# Designing a minibinder against a Cohnella acyl carrier protein

The target is an acyl carrier protein from Cohnella: MTHSDRNEIMKRLKAKIAELVDSPELAERLDVHGSIQEAGVDSILTINLLVYIEEAFDVTFCDEELDIDHFATVSQIADCIAGKKAVGAR

The starting binder is: PSDREMLEELLDVLRNFPIESEETLEEIMAIVDRIEEENPSDEEIRELAKEIFKMVFHEMRRLR

Predicted complex (target, then binder):
Amino acid sequence: MTHSDRNEIMKRLKAKIAELVDSPELAERLDVHGSIQEAGVDSILTINLLVYIEEAFDVTFCDEELDIDHFATVSQIADCIAGKKAVGAR
Amino acid sequence: PSDREMLEELLDVLRNFPIESEETLEEIMAIVDRIEEENPSDEEIRELAKEIFKMVFHEMRRLR
Repeated sequence: MTHSDRNEIMKRLKAKIAELVDSPELAERLDVHGSIQEAGVDSILTINLLVYIEEAFDVTFCDEELDIDHFATVSQIADCIAGKKAVGAR
Repeated sequence: PSDREMLEELLDVLRNFPIESEETLEEIMAIVDRIEEENPSDEEIRELAKEIFKMVFHEMRRLR
């Protein structure tokens, strides 16, 4: 998996989060290491984001991954997505 | 956020996002009733909130 792929994943995640919280400036300004809850992504919006991710990146979350504590930052989410895509691509 | 705050946020999802599966809704309501009647520990509330989180995710995935 390349750094370019991870950066693109994070860019798409920031754009979606900005949409979900209705704050367009976050598409560029969201700290990828900061808590998305502090940026306005509550439990409801986190669920919406995960559903979006499954479709947008063609990945599937298993039940063991579905713990809100595991999706605290854009960086964490991007690592999860990248790992799932790497396994599928082999 | 506290475990009770997370549970309250998830219950607010149920008010604003209709659950179409009667089985799923019944399971969620049973968890809510258990919490109100038994006053479980904070650790138990956290585990129940995780279960509700997963159930709502599965419902939203199905409706996508």

All structures and outcomes here come from computational prediction, and none has been checked by experiment.

Round 1. My reading of the prediction is that V56T strengthens binding greatly. In the binder's third helix, threonine rests on target I47 just as valine did, with a hydroxyl replacing one methyl. The new contacts are in the first helix, where binder M6 reaches target S43 and I68, and binder L10 reaches target I47. The helices may settle a little differently, but the local contact does not explain so large a gain. T56 enters the baseline.

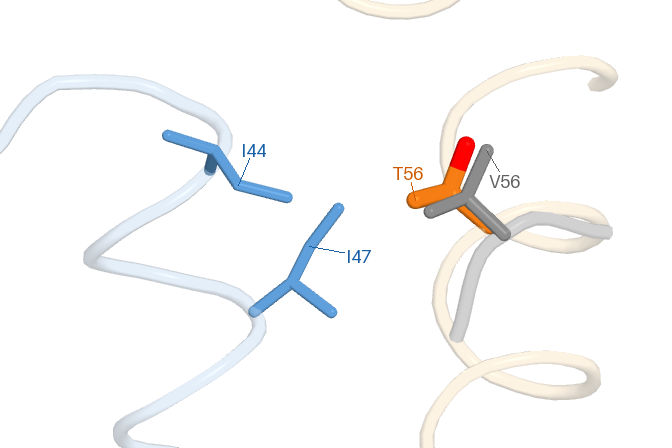
V56T beside target I44 and I47, with the old side chain in gray, the new one in orange and target residues in blue. Throughout, dashed lines are the polar contacts of just the one model drawn; the description keeps to bonds found in a majority of the models.

Round 2. Comparing V13F with the baseline, the predicted advantage in binding goes to the variant. Both side chains lie against target I44 from the binder's first helix, and the larger ring probably covers more of that hydrophobic residue. F13 is carried forward.

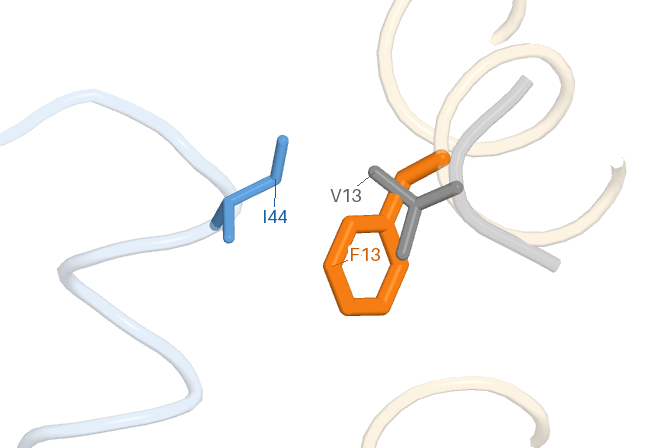
V13F beside target I44.

Round 3. The F57R variant is predicted to bind far worse and is dropped. Binder F57, in the third helix, nestles among target I47, L50, V51, E54, F61 and L66. Arginine gains a salt bridge to E54 and a hydrogen bond to the F61 backbone, but gives up L50 and V51, and other contacts fall away, including binder F53 with target D67. Polar bonds seem a poor trade for a ring fitted to this largely nonpolar patch.

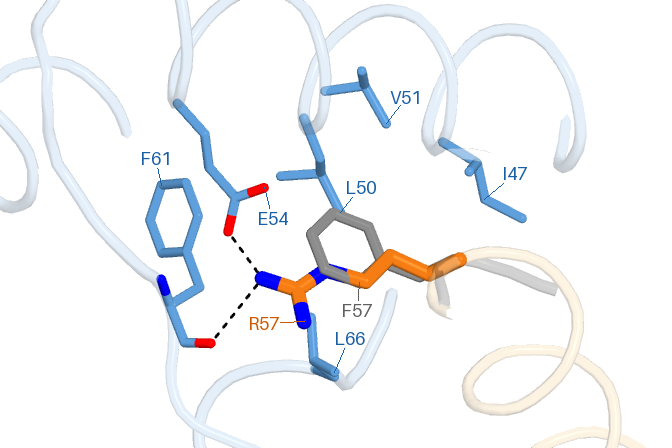
F57R with target I47, L50, V51, E54, F61 and L66.

Round 4. With L10I+H58R+M60F+R64L, predicted binding weakens sharply. Binder position 10 trades target I47 for I44, and position 58 loses its hydrogen bond to target D63. The new phenylalanine at 60 keeps methionine's partners, target I47 and N48, while leucine at 64 keeps target V51 but cannot form a salt bridge with E55. The lost polar bonds may contribute, but no single substitution can be blamed.

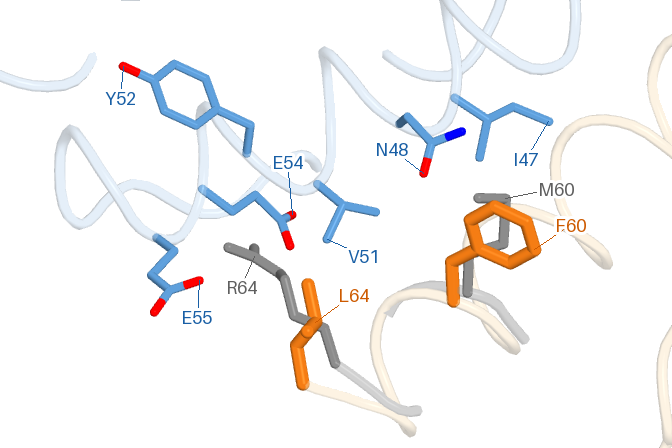
M60F and R64L with target I47, N48, V51, Y52, E54 and E55.

Round 5. The computed affinity of F13V+F17N+A49G+M55E is much lower than the baseline's. Position 13 still meets target I44, but with the smaller side chain that fared worse earlier. The other substituted positions have no steady contact with the target before or after. They could act through the fold, since glycine tends to destabilize a helix, and binder L10 and M60 do lose target I47 and N48, respectively.

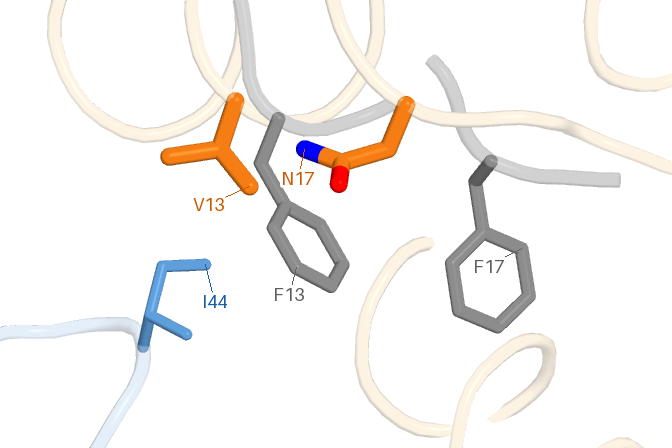
F13V and F17N, with target I44.

Round 6. E38G yields a binder predicted to grip the target about as firmly as the baseline. Neither side chain makes lasting contact from this binder loop, and loops often accommodate glycine. E38 stays.

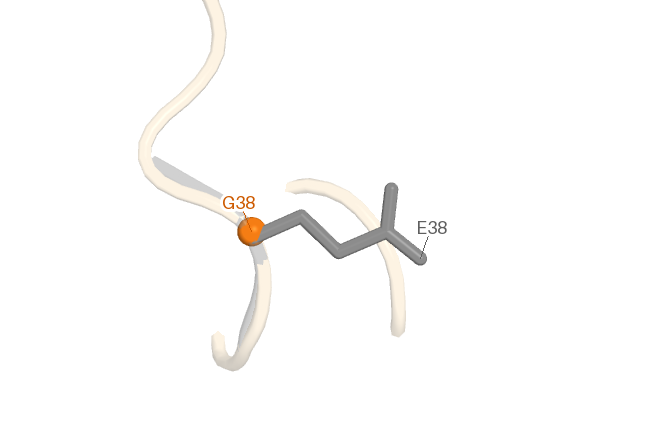
E38G, with no target residue close enough to be drawn.

Round 7. I read L10Y as greatly weakening predicted binding. Binder L10 touches target S43 and I47 from the first helix, whereas tyrosine holds steadily to nothing on the target. The long, rigid phenol probably does not fit the space leucine occupies.

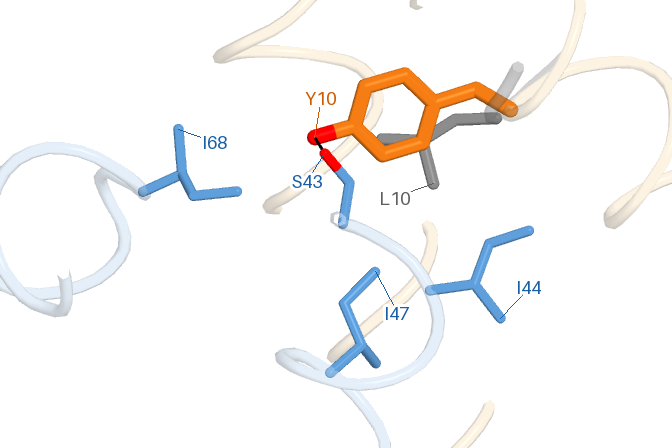
L10Y near target S43, I44, I47 and I68.

Round 8. Between F57W and the baseline, predicted binding favors the baseline. Tryptophan keeps all of phenylalanine's partners, but nearby binder R61 loses its hydrogen bond to the backbone of target F61, and binder L10 slips off target I47. An aromatic ring costs less here than arginine did, yet the larger indole appears to disturb its neighbors.

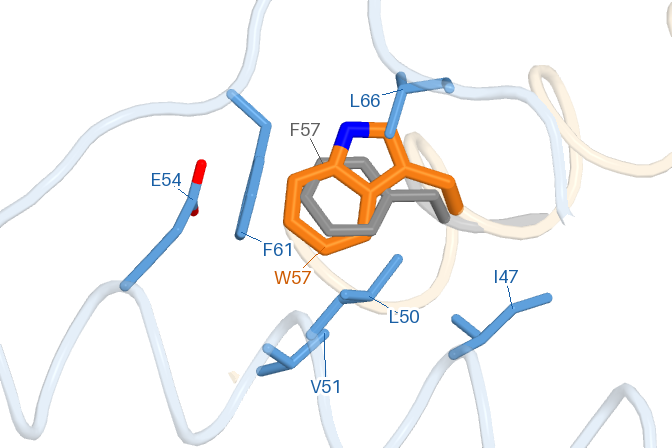
F57W with target I47, L50, V51, E54, F61 and L66.

Round 9. The L7A+E9R+V32G+I52L variant is predicted to bind better, and all four substitutions join the baseline. Binder E9, in the first helix, puts a negative charge next to target D42. Arginine turns that repulsion into a salt bridge while still lying against target I44. Positions 7, 32 and 52 make no steady target contact in either form, so the charge reversal is the likeliest cause, though it is not isolated. Binder L10 loses target I47 here too, so that contact appears dispensable.

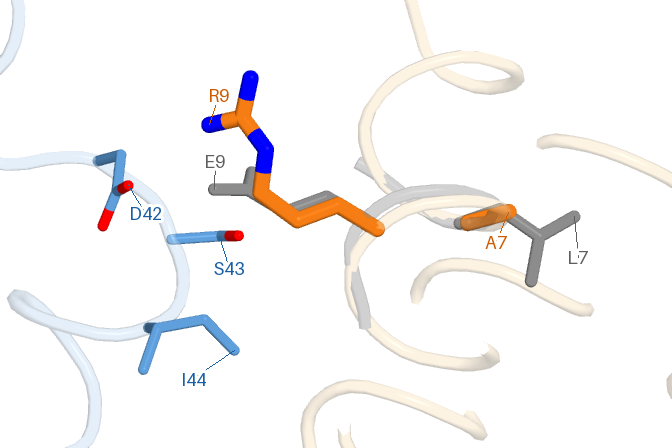
E9R and L7A, with target D42, S43 and I44.

Round 10. With F53A, modelled binding weakens. Binder F53 spreads from the third helix across target T46, I47, L50, L66, D67 and I68, while alanine only grazes I47 and I68. Binder M6 also loses target I68, and binder K50 loses its salt bridge to D67. The ring seems both to cover hydrophobic surface and to keep the surrounding contacts in place.

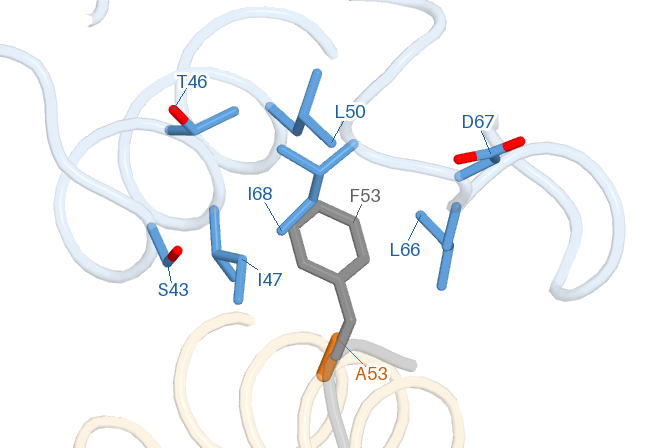
F53A with target T46, I47, L50, L66, D67 and I68.

Round 11. The predicted affinity of R64Q is about the same as the baseline's. At the binder's C-terminus, glutamine still leans on target V51 but loses the salt bridge to target E55. That ion pair apparently adds little, as is common at a flexible chain end. R64 stays.

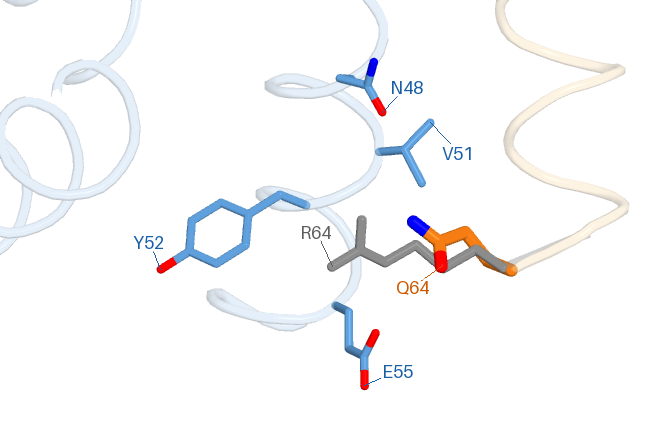
R64Q with target N48, V51, Y52 and E55.

Round 12. R9Y gives a binder expected to hold the target about as firmly as the baseline. Tyrosine replaces the salt bridge to target D42 with a hydrogen bond and packs against both D42 and I44. Avoiding a negative charge here may therefore matter more than supplying a positive one. R9 is retained.

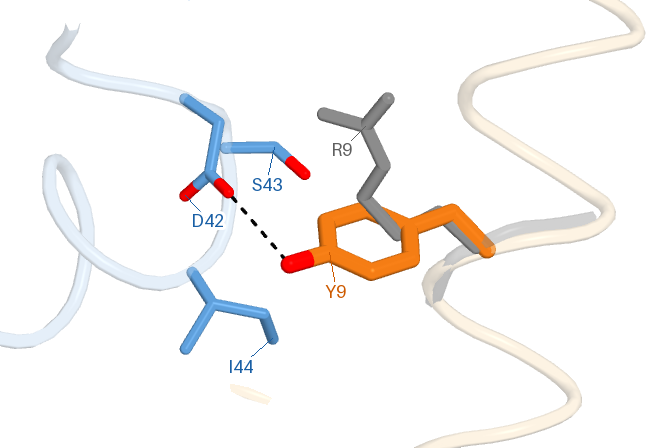
R9Y with target D42, S43 and I44.

Round 13. As I read the prediction, M60L leaves binding essentially unchanged. Near the end of the binder's third helix, leucine keeps methionine's contact with target I47 but not with N48. The hydrophobic contact is probably the more useful one. M60 stays.

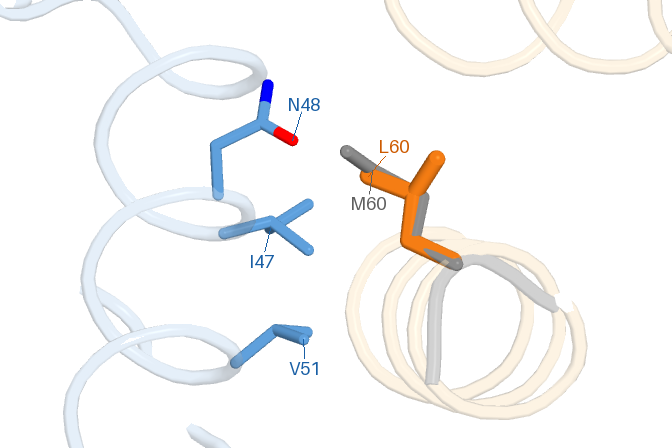
M60L with target I47, N48 and V51.

Round 14. F13Y against the baseline is a near tie in predicted binding. Either binder ring rests on target I44, and the added hydroxyl finds no target partner. This fits the idea that the aromatic surface does the work. F13 remains.

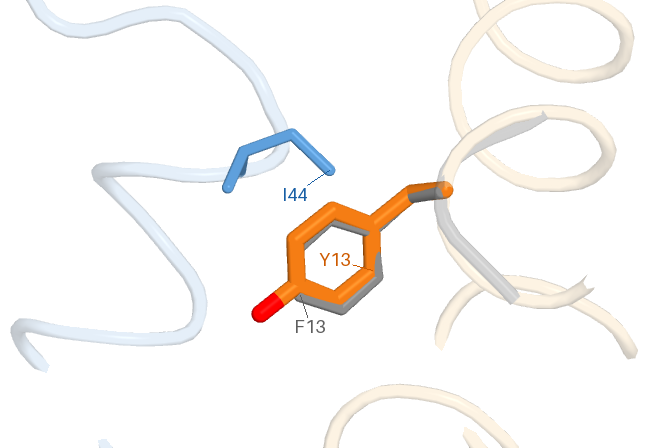
F13Y beside target I44.

Round 15. The R9P+K50L+F53A+R61M variant is predicted to bind far worse and is discarded. Proline, which disrupts helices, gives up target D42 and I44 and merely brushes S43. Leucine at 50 touches target D67 without lysine's salt bridge, and alanine at 53 again leaves most of its patch uncovered. Methionine at 61 meets target V51 and E54 but loses both the E54 salt bridge and the hydrogen bond to the target F61 backbone. The drop exceeds that of F53A alone, suggesting that the other substitutions collectively add to the damage.

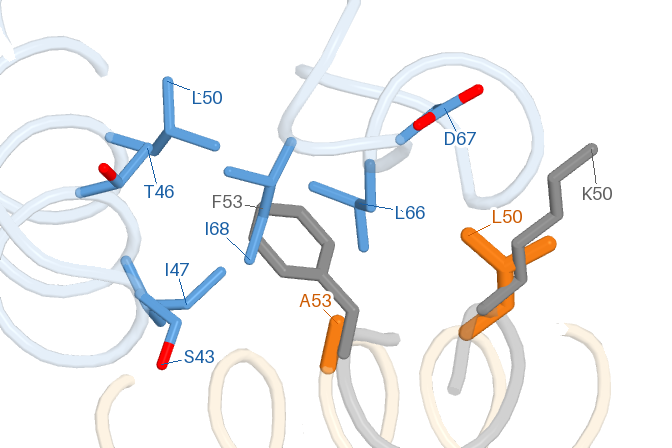
F53A and K50L with target T46, I47, L50, L66, D67 and I68.

Round 16. With T56V, predicted binding holds about steady. The restored valine touches target I47 as threonine does. Given the large gain in round 1, any benefit of threonine may depend on the rest of the binder, which has since changed, and the contacts do not settle why. T56 stays.

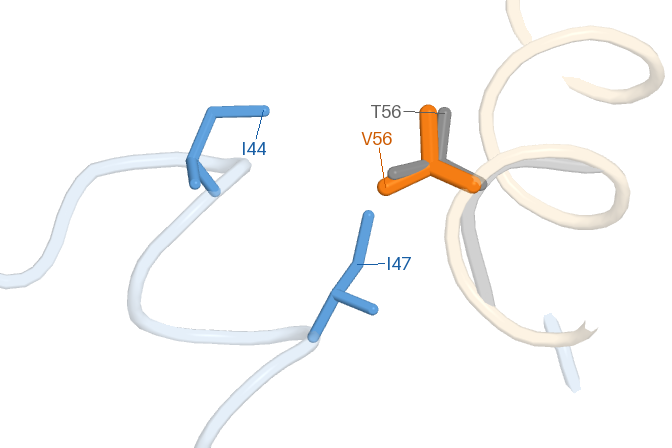
T56V beside target I44 and I47.

Round 17. The computed affinity of K54Q roughly matches the baseline's. Binder K54, in the third helix, lies along target D63 and L66 without forming a salt bridge. Glutamine keeps L66 and hydrogen-bonds to the D63 backbone, so the positive charge seems unnecessary. K54 is retained.

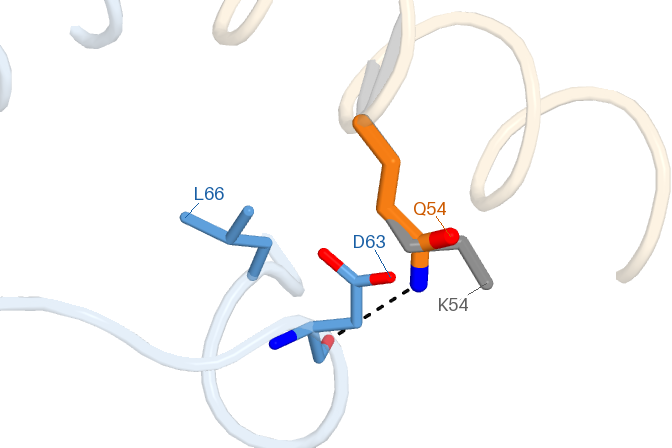
K54Q with target D63 and L66.

The best design is the one from round 9, carrying L7A+E9R+V13F+V32G+I52L+V56T. It has a confidently modelled interface and is predicted to bind far better than the start.

Its sequence is: PSDREMAERLLDFLRNFPIESEETLEEIMAIGDRIEEENPSDEEIRELAKELFKMTFHEMRRLR

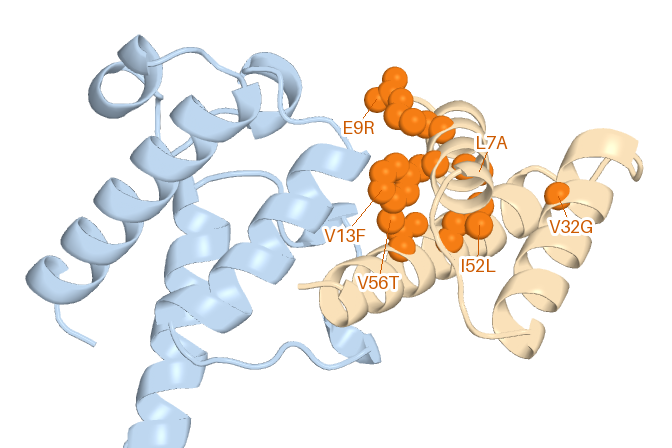
The final complex, with the target in pale blue, the binder in pale orange and side chains that differ from the start as orange spheres.

For this target, the predictions favor a hydrophobic core contact built on binder F53 and F57, which cover the surface around target I47, L50 and L66. Position 53 needs bulk, and position 57 prefers phenylalanine to both tryptophan and arginine. Beside them, target I47 accepts threonine or valine at binder position 56 and methionine or leucine at 60. In the first helix, the predictions favor an aromatic ring at 13 over target I44, leucine over tyrosine at 10, and arginine or tyrosine at 9 facing target D42.

Around this core, binder K50, H58 and R61 make polar bonds to target D67, D63 and E54, respectively. They are reasonable to keep, although they were replaced only in combinations. The charges at binder positions 54 and 64 each appear optional. The predictions argue against shrinking the ring at 53, putting charge or extra bulk at 57, and placing tyrosine at 10. Less directly, they also disfavor an acidic side chain next to target D42 and proline or glycine in the helices that contact the target.